# Editing a nanobody against a Bacillaceae group-specific protein

Target, a group-specific protein from Bacillaceae (possibly one domain of it): MPNDPRYNQQYPNDTQHTQQAQHPNLRQQQYIPQEPTPQQVQHAVGTNYLYLKDPVLQIVRPWVQYGIQETQHNPIPHAMTELAAIMFLIGKGYDQQLAHYIVESWEKNGQF

Starting nanobody: EVQLVESGGGLVQAGGSLRLSCVASGITLSNDDLAWYRQPPGNERDWVATILGVLTAYADSVKGRFTVSRDNAKNTLYLQMNSLEPEDTATYYCWDPTNDIWGQGTLVTVSS

The site comprised two helical stretches of the target, Y51 to I59 and I90 to K92, plus loop residues P2 to R6 and G93. Numbering is sequential along each chain rather than by an antibody scheme. All structures and binding changes came from a model's predictions for each variant, not from measurements.

Each candidate was made from, and compared with, the best design so far, called the template. Edits always refer to the nanobody.

## L52A+L55G

It seemed that L52A+L55G, placed in the starting design, was very unfavorable to predicted binding. In CDR2, L52 had rested on target P55 and V56, and L55 on target I59 and I90. The candidate had no reliable pose, perhaps because stripping both leucines left that greasy patch uncovered.

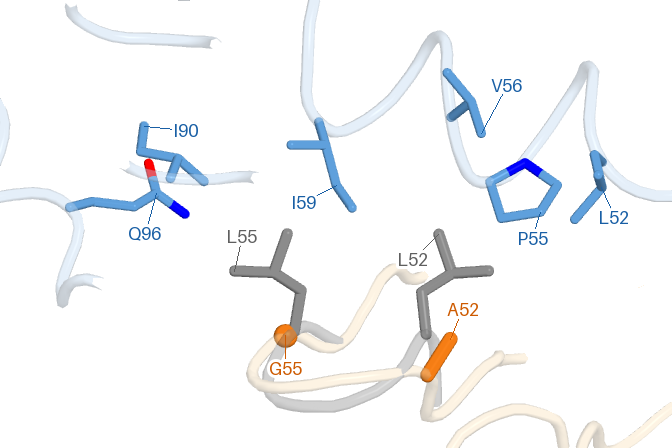
L52A+L55G overlaid on the earlier pose near target P55, V56, I59 and I90, with old side chains gray, new ones orange and target residues blue. Here and below, any dashes link polar atoms that lie close in one sampled model; the discussion ignores those that don't recur across predictions.

## T50M+L55V+A57I

With T50M+L55V+A57I applied, predicted binding went up, and this became the template. Within CDR2, M50 reached target Y51 as well as P55, V55 traded target I59 and I90 for G91, and I57 kept alanine's partners, target P55 and I59.

Nearby, binder L52 moved from target P55 and V56 to target L52, V54 met target K92, and the Y58 backbone hydrogen-bonded to target Q58. Fuller hydrophobic packing plausibly helped, though the edits were not separated here.

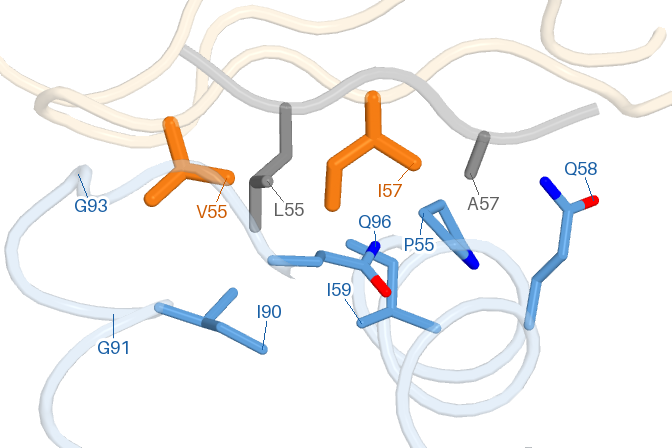
A57I and L55V beside target P55, I59, I90 and G91.

## V55A+D100I

Per the model, V55A+D100I probably lowered affinity sharply. V55 had covered target G91, while D100 in CDR3 had formed a salt bridge with target R6, despite the like charge of target D4 nearby. No dependable pose emerged, and either loss could have been responsible.

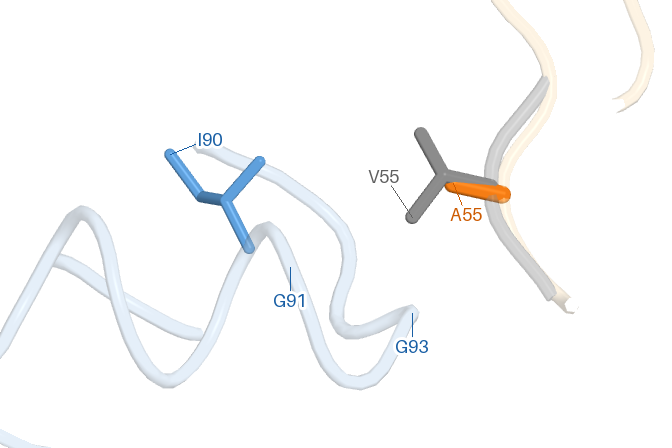
V55A near target I90, G91 and G93.

## S30D+M50T+V55L

S30D+M50T+V55L appeared unfavorable to predicted binding. Position 30 in CDR1 made no stable contact either way. T50 kept target P55 but lost Y51, and L55 lay on target I90 instead of G91.

Although I57 gained target Q58, the backbone hydrogen bonds from Y58 and D60 to that glutamine disappeared, as did V54's contact with target K92. The reversions may have unsettled CDR2.

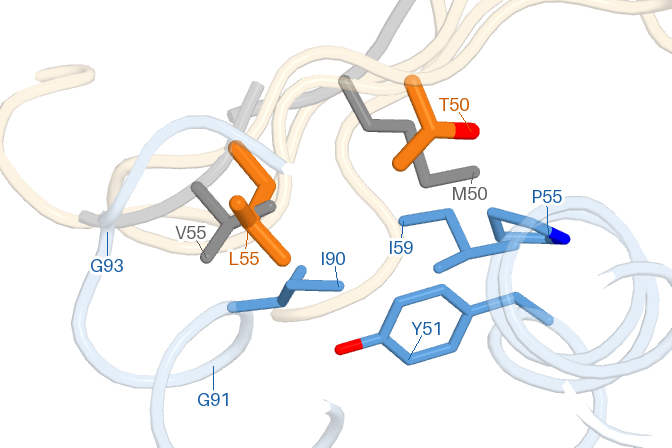
V55L and M50T with target Y51, P55, I90 and G91.

## I57A

When I57A was applied, modelled binding went down. Alanine still touched target P55 and I59, but its neighbors rearranged: binder L52 returned to target P55 and V56, V54 slid from target K92 to G93, and V55 left target G91. Isoleucine's bulk probably both filled space and positioned the loop.

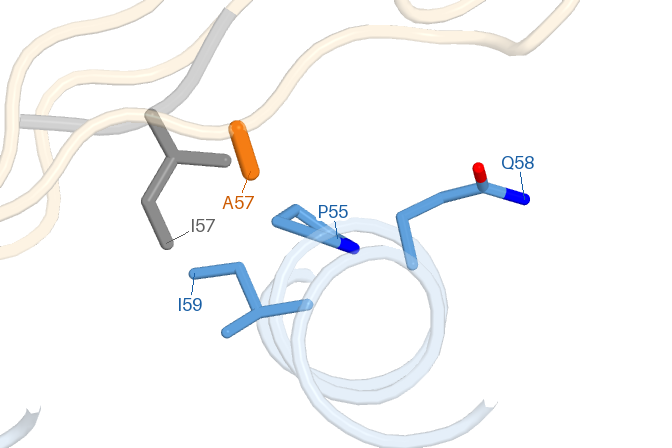
I57A facing target P55, Q58 and I59.

## P97W

By the model's estimate, P97W greatly reduced affinity. This CDR3 proline had sat against target Y51, and with tryptophan the model could not settle on a pose. The large indole may not have fitted, or the loop may have needed proline's rigidity.

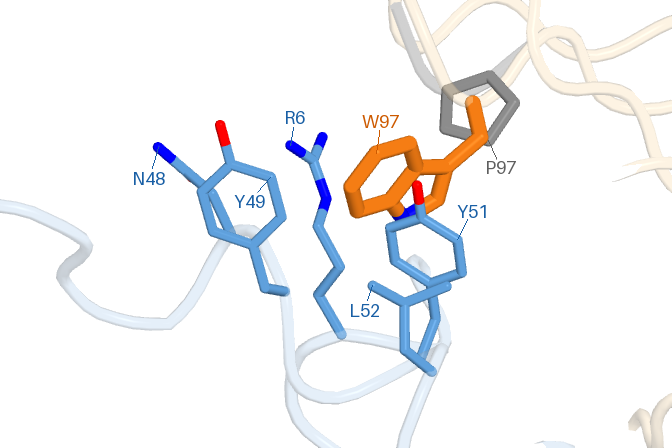
P97W overlaid on the earlier pose near target R6, Y49, Y51 and L52.

## A59N

A59N seemed favorable to predicted binding and was carried forward. Both alanine and asparagine only grazed target Q58 from this CDR2 position, so the contacts did not explain the gain.

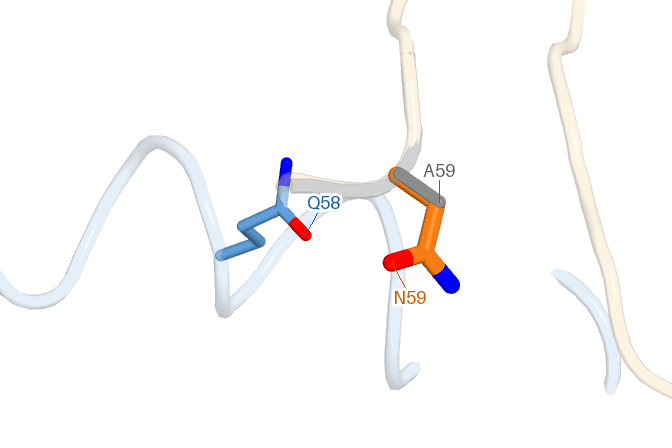
A59N next to target Q58.

## L52P

Once L52P was introduced, predicted binding fell steeply. Proline still touched target L52, but framework W47 lost target D54, and V54 lost target K92. Since proline restricts the backbone and lacks an amide hydrogen, it may have distorted CDR2 here.

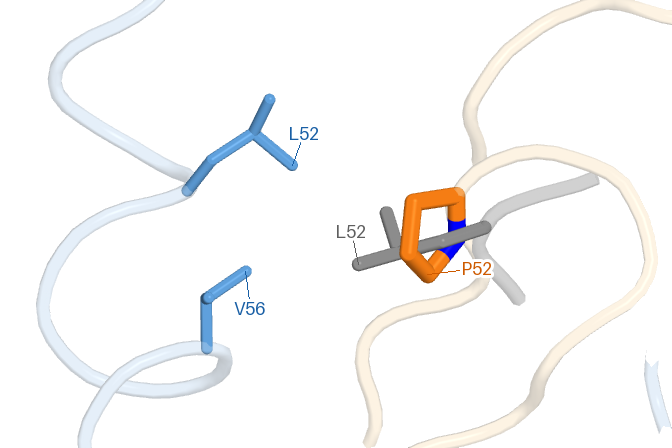
L52P with target L52 and V56.

## V54Y+N59D

According to the model, V54Y+N59D probably lowered affinity. V54 in CDR2 had been touching target K92 and G93, whereas tyrosine kept only K92. D59 brushed target Q58 just as asparagine had. A bulky ring or the added negative charge could have been the cost.

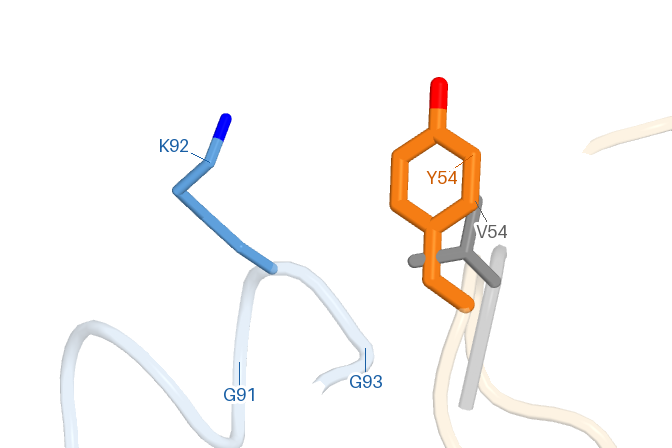
V54Y beside target G91, K92 and G93.

## M50T

M50T on its own looked highly unfavorable to predicted binding. Methionine had spanned target Y51 and P55, and threonine yielded no trustworthy pose. Earlier designs with T50 had docked, but without that residue reaching target Y51. Methionine's reach therefore seemed valuable, to a degree that depended on its neighbors.

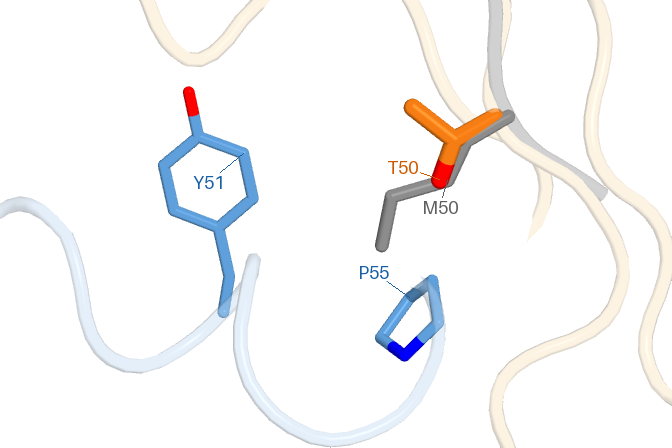
M50T overlaid on the earlier pose at target Y51 and P55.

## V55I+I57L+Y58F

With V55I+I57L+Y58F in place, expected binding went down. I55 only skimmed target I90, G91 and G93, where valine had rested against G91. L57 retained target P55 and I59, and F58 retained the backbone hydrogen bond to target Q58. The pose shifted and V54 lost target K92, suggesting that side-chain shape mattered even among similar residues.

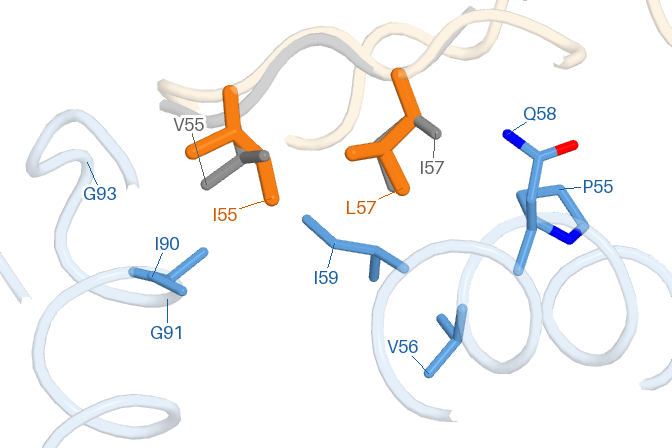
I57L and V55I with target P55, I59, I90 and G91.

## V54S+N59A+P97I

The model indicated that V54S+N59A+P97I cut affinity severely, leaving no credible pose. The edits replaced the valine on target K92 and G93, the proline on target Y51, and the previously helpful asparagine. Their individual effects could not be separated.

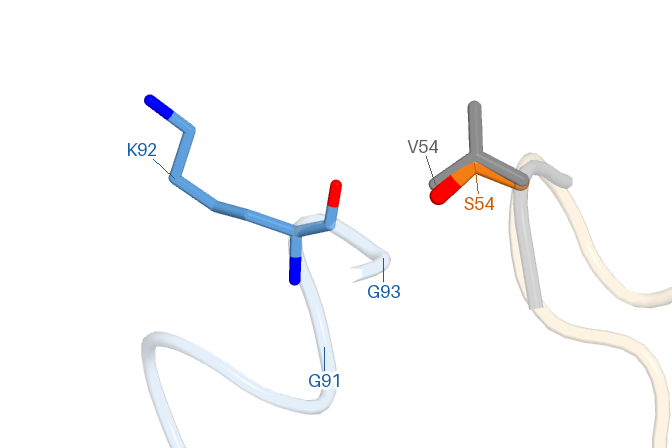
V54S overlaid on the earlier pose near target G91, K92 and G93.

## L52F+I57L+N59Y

L52F+I57L+N59Y seemed strongly unfavorable to predicted binding. The old residues had met target L52, P55 and I59 and grazed target Q58, but the candidate could not be placed reliably. Other L57 variants did dock, which cast suspicion on crowding by the new aromatic rings.

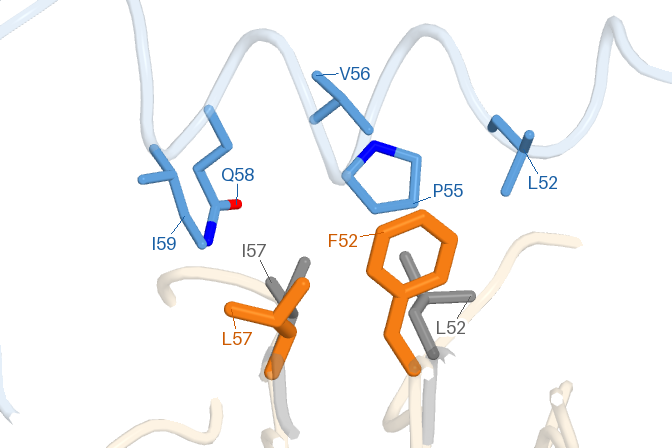
I57L and L52F overlaid on the earlier pose near target L52, P55 and I59.

## L52R

When L52R went into the template, computed binding dropped heavily. Binder L52 had leaned on target L52, and arginine gave no convincing pose. A long, charged side chain was presumably a poor partner for that nonpolar spot.

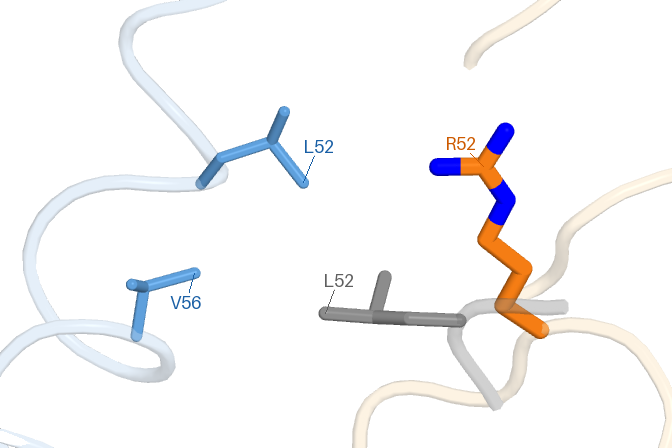
L52R overlaid on the earlier pose beside target L52 and V56.

## D33G+I57L

In the model, D33G+I57L probably weakened affinity. D33 in CDR1 had hydrogen-bonded to target Y51, whereas glycine made no lasting contact. L57 stayed on target P55 and I59, but W47 lost target D54. The missing hydrogen bond was a plausible cause, though leucine may have contributed.

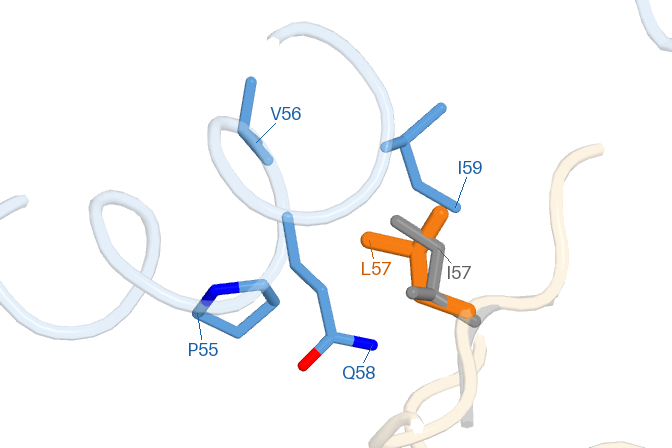
I57L against target P55, V56, Q58 and I59.

## L52V+Y58P

L52V+Y58P appeared favorable to predicted binding and became the template. Valine kept the contact with target L52, and proline kept the backbone hydrogen bond to target Q58, which its carbonyl can still accept. Unchanged partners left the gain unexplained, although both residues could have stiffened CDR2.

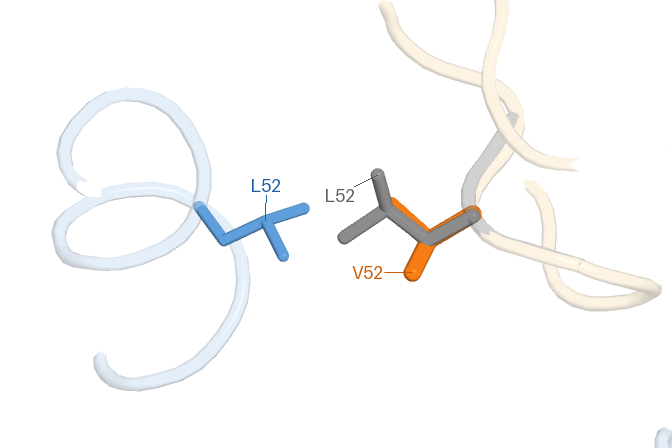
L52V at target L52, with the old binder overlaid on the new pose.

## P58Y+N59A+D100E

After P58Y+N59A+D100E was applied, predicted binding declined, and the template was kept. Y58 preserved the backbone hydrogen bond to target Q58, and A59 still grazed that residue. E100 had no consistent contact, losing the salt bridge to target R6 along with the proximity to target D4. That lost bridge or either reversion could have mattered.

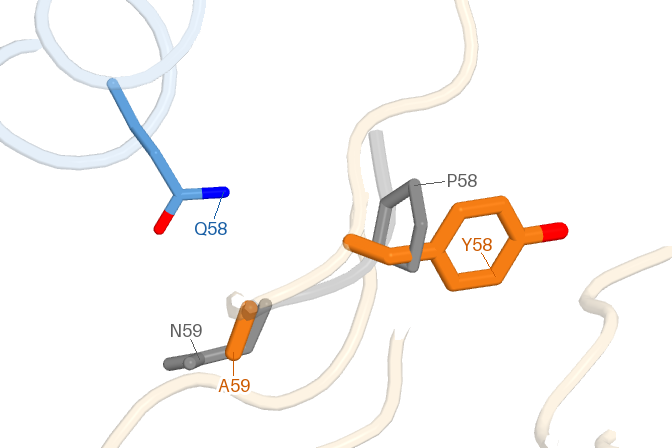
P58Y and N59A next to target Q58.

## The resulting design

The best design carried T50M+L52V+L55V+A57I+Y58P+A59N, all in CDR2. Its predicted binding was far better than the start's, though the model was only moderately sure of the interface.

Final sequence: EVQLVESGGGLVQAGGSLRLSCVASGITLSNDDLAWYRQPPGNERDWVAMIVGVVTIPNDSVKGRFTVSRDNAKNTLYLQMNSLEPEDTATYYCWDPTNDIWGQGTLVTVSS

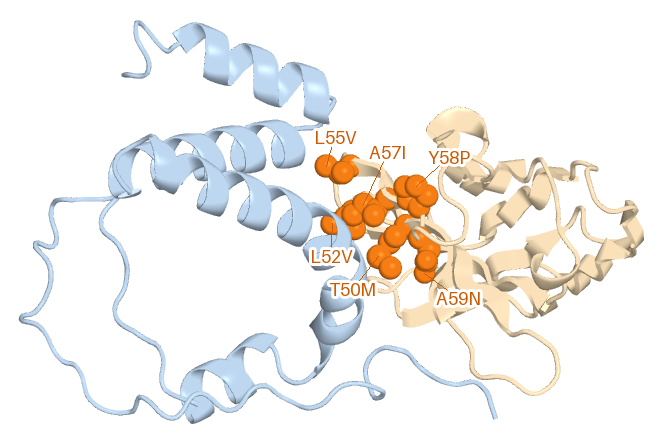
The final complex, with the target pale blue, the binder pale orange and side chains that differ from the start as orange spheres.

## What this target wants from a binder

The predictions favored well-fitted nonpolar side chains along the target's helices. The clearest support was for binder M50 spanning target Y51 and P55, and I57 covering target P55 and I59. Compact aliphatic residues suited the rest: V52 on target L52, V54 on target K92 and V55 on target G91.

Target Y51 also received a hydrogen bond from binder D33 and packing from W95 and P97. Target Q58 bonded to the P58 backbone and to framework D60, while W47 lay across target D54, P55 and Q58. At the target's N-terminal loop, binder R45 met P2, W95 met P5 and R6, and D100 paired with R6. Of these binder residues, R45, W47, D60 and W95 were never varied. Asparagine was preferred at binder position 59 for no evident reason.

The predictions argued against proline or arginine at binder position 52, threonine at 50, alanine at 57 and tryptophan at 97. Aromatics at 52 or 54, very small residues at 55, leucine at 57, and replacing D33 or D100 also fared poorly, but only alongside other edits, so those warnings were less certain.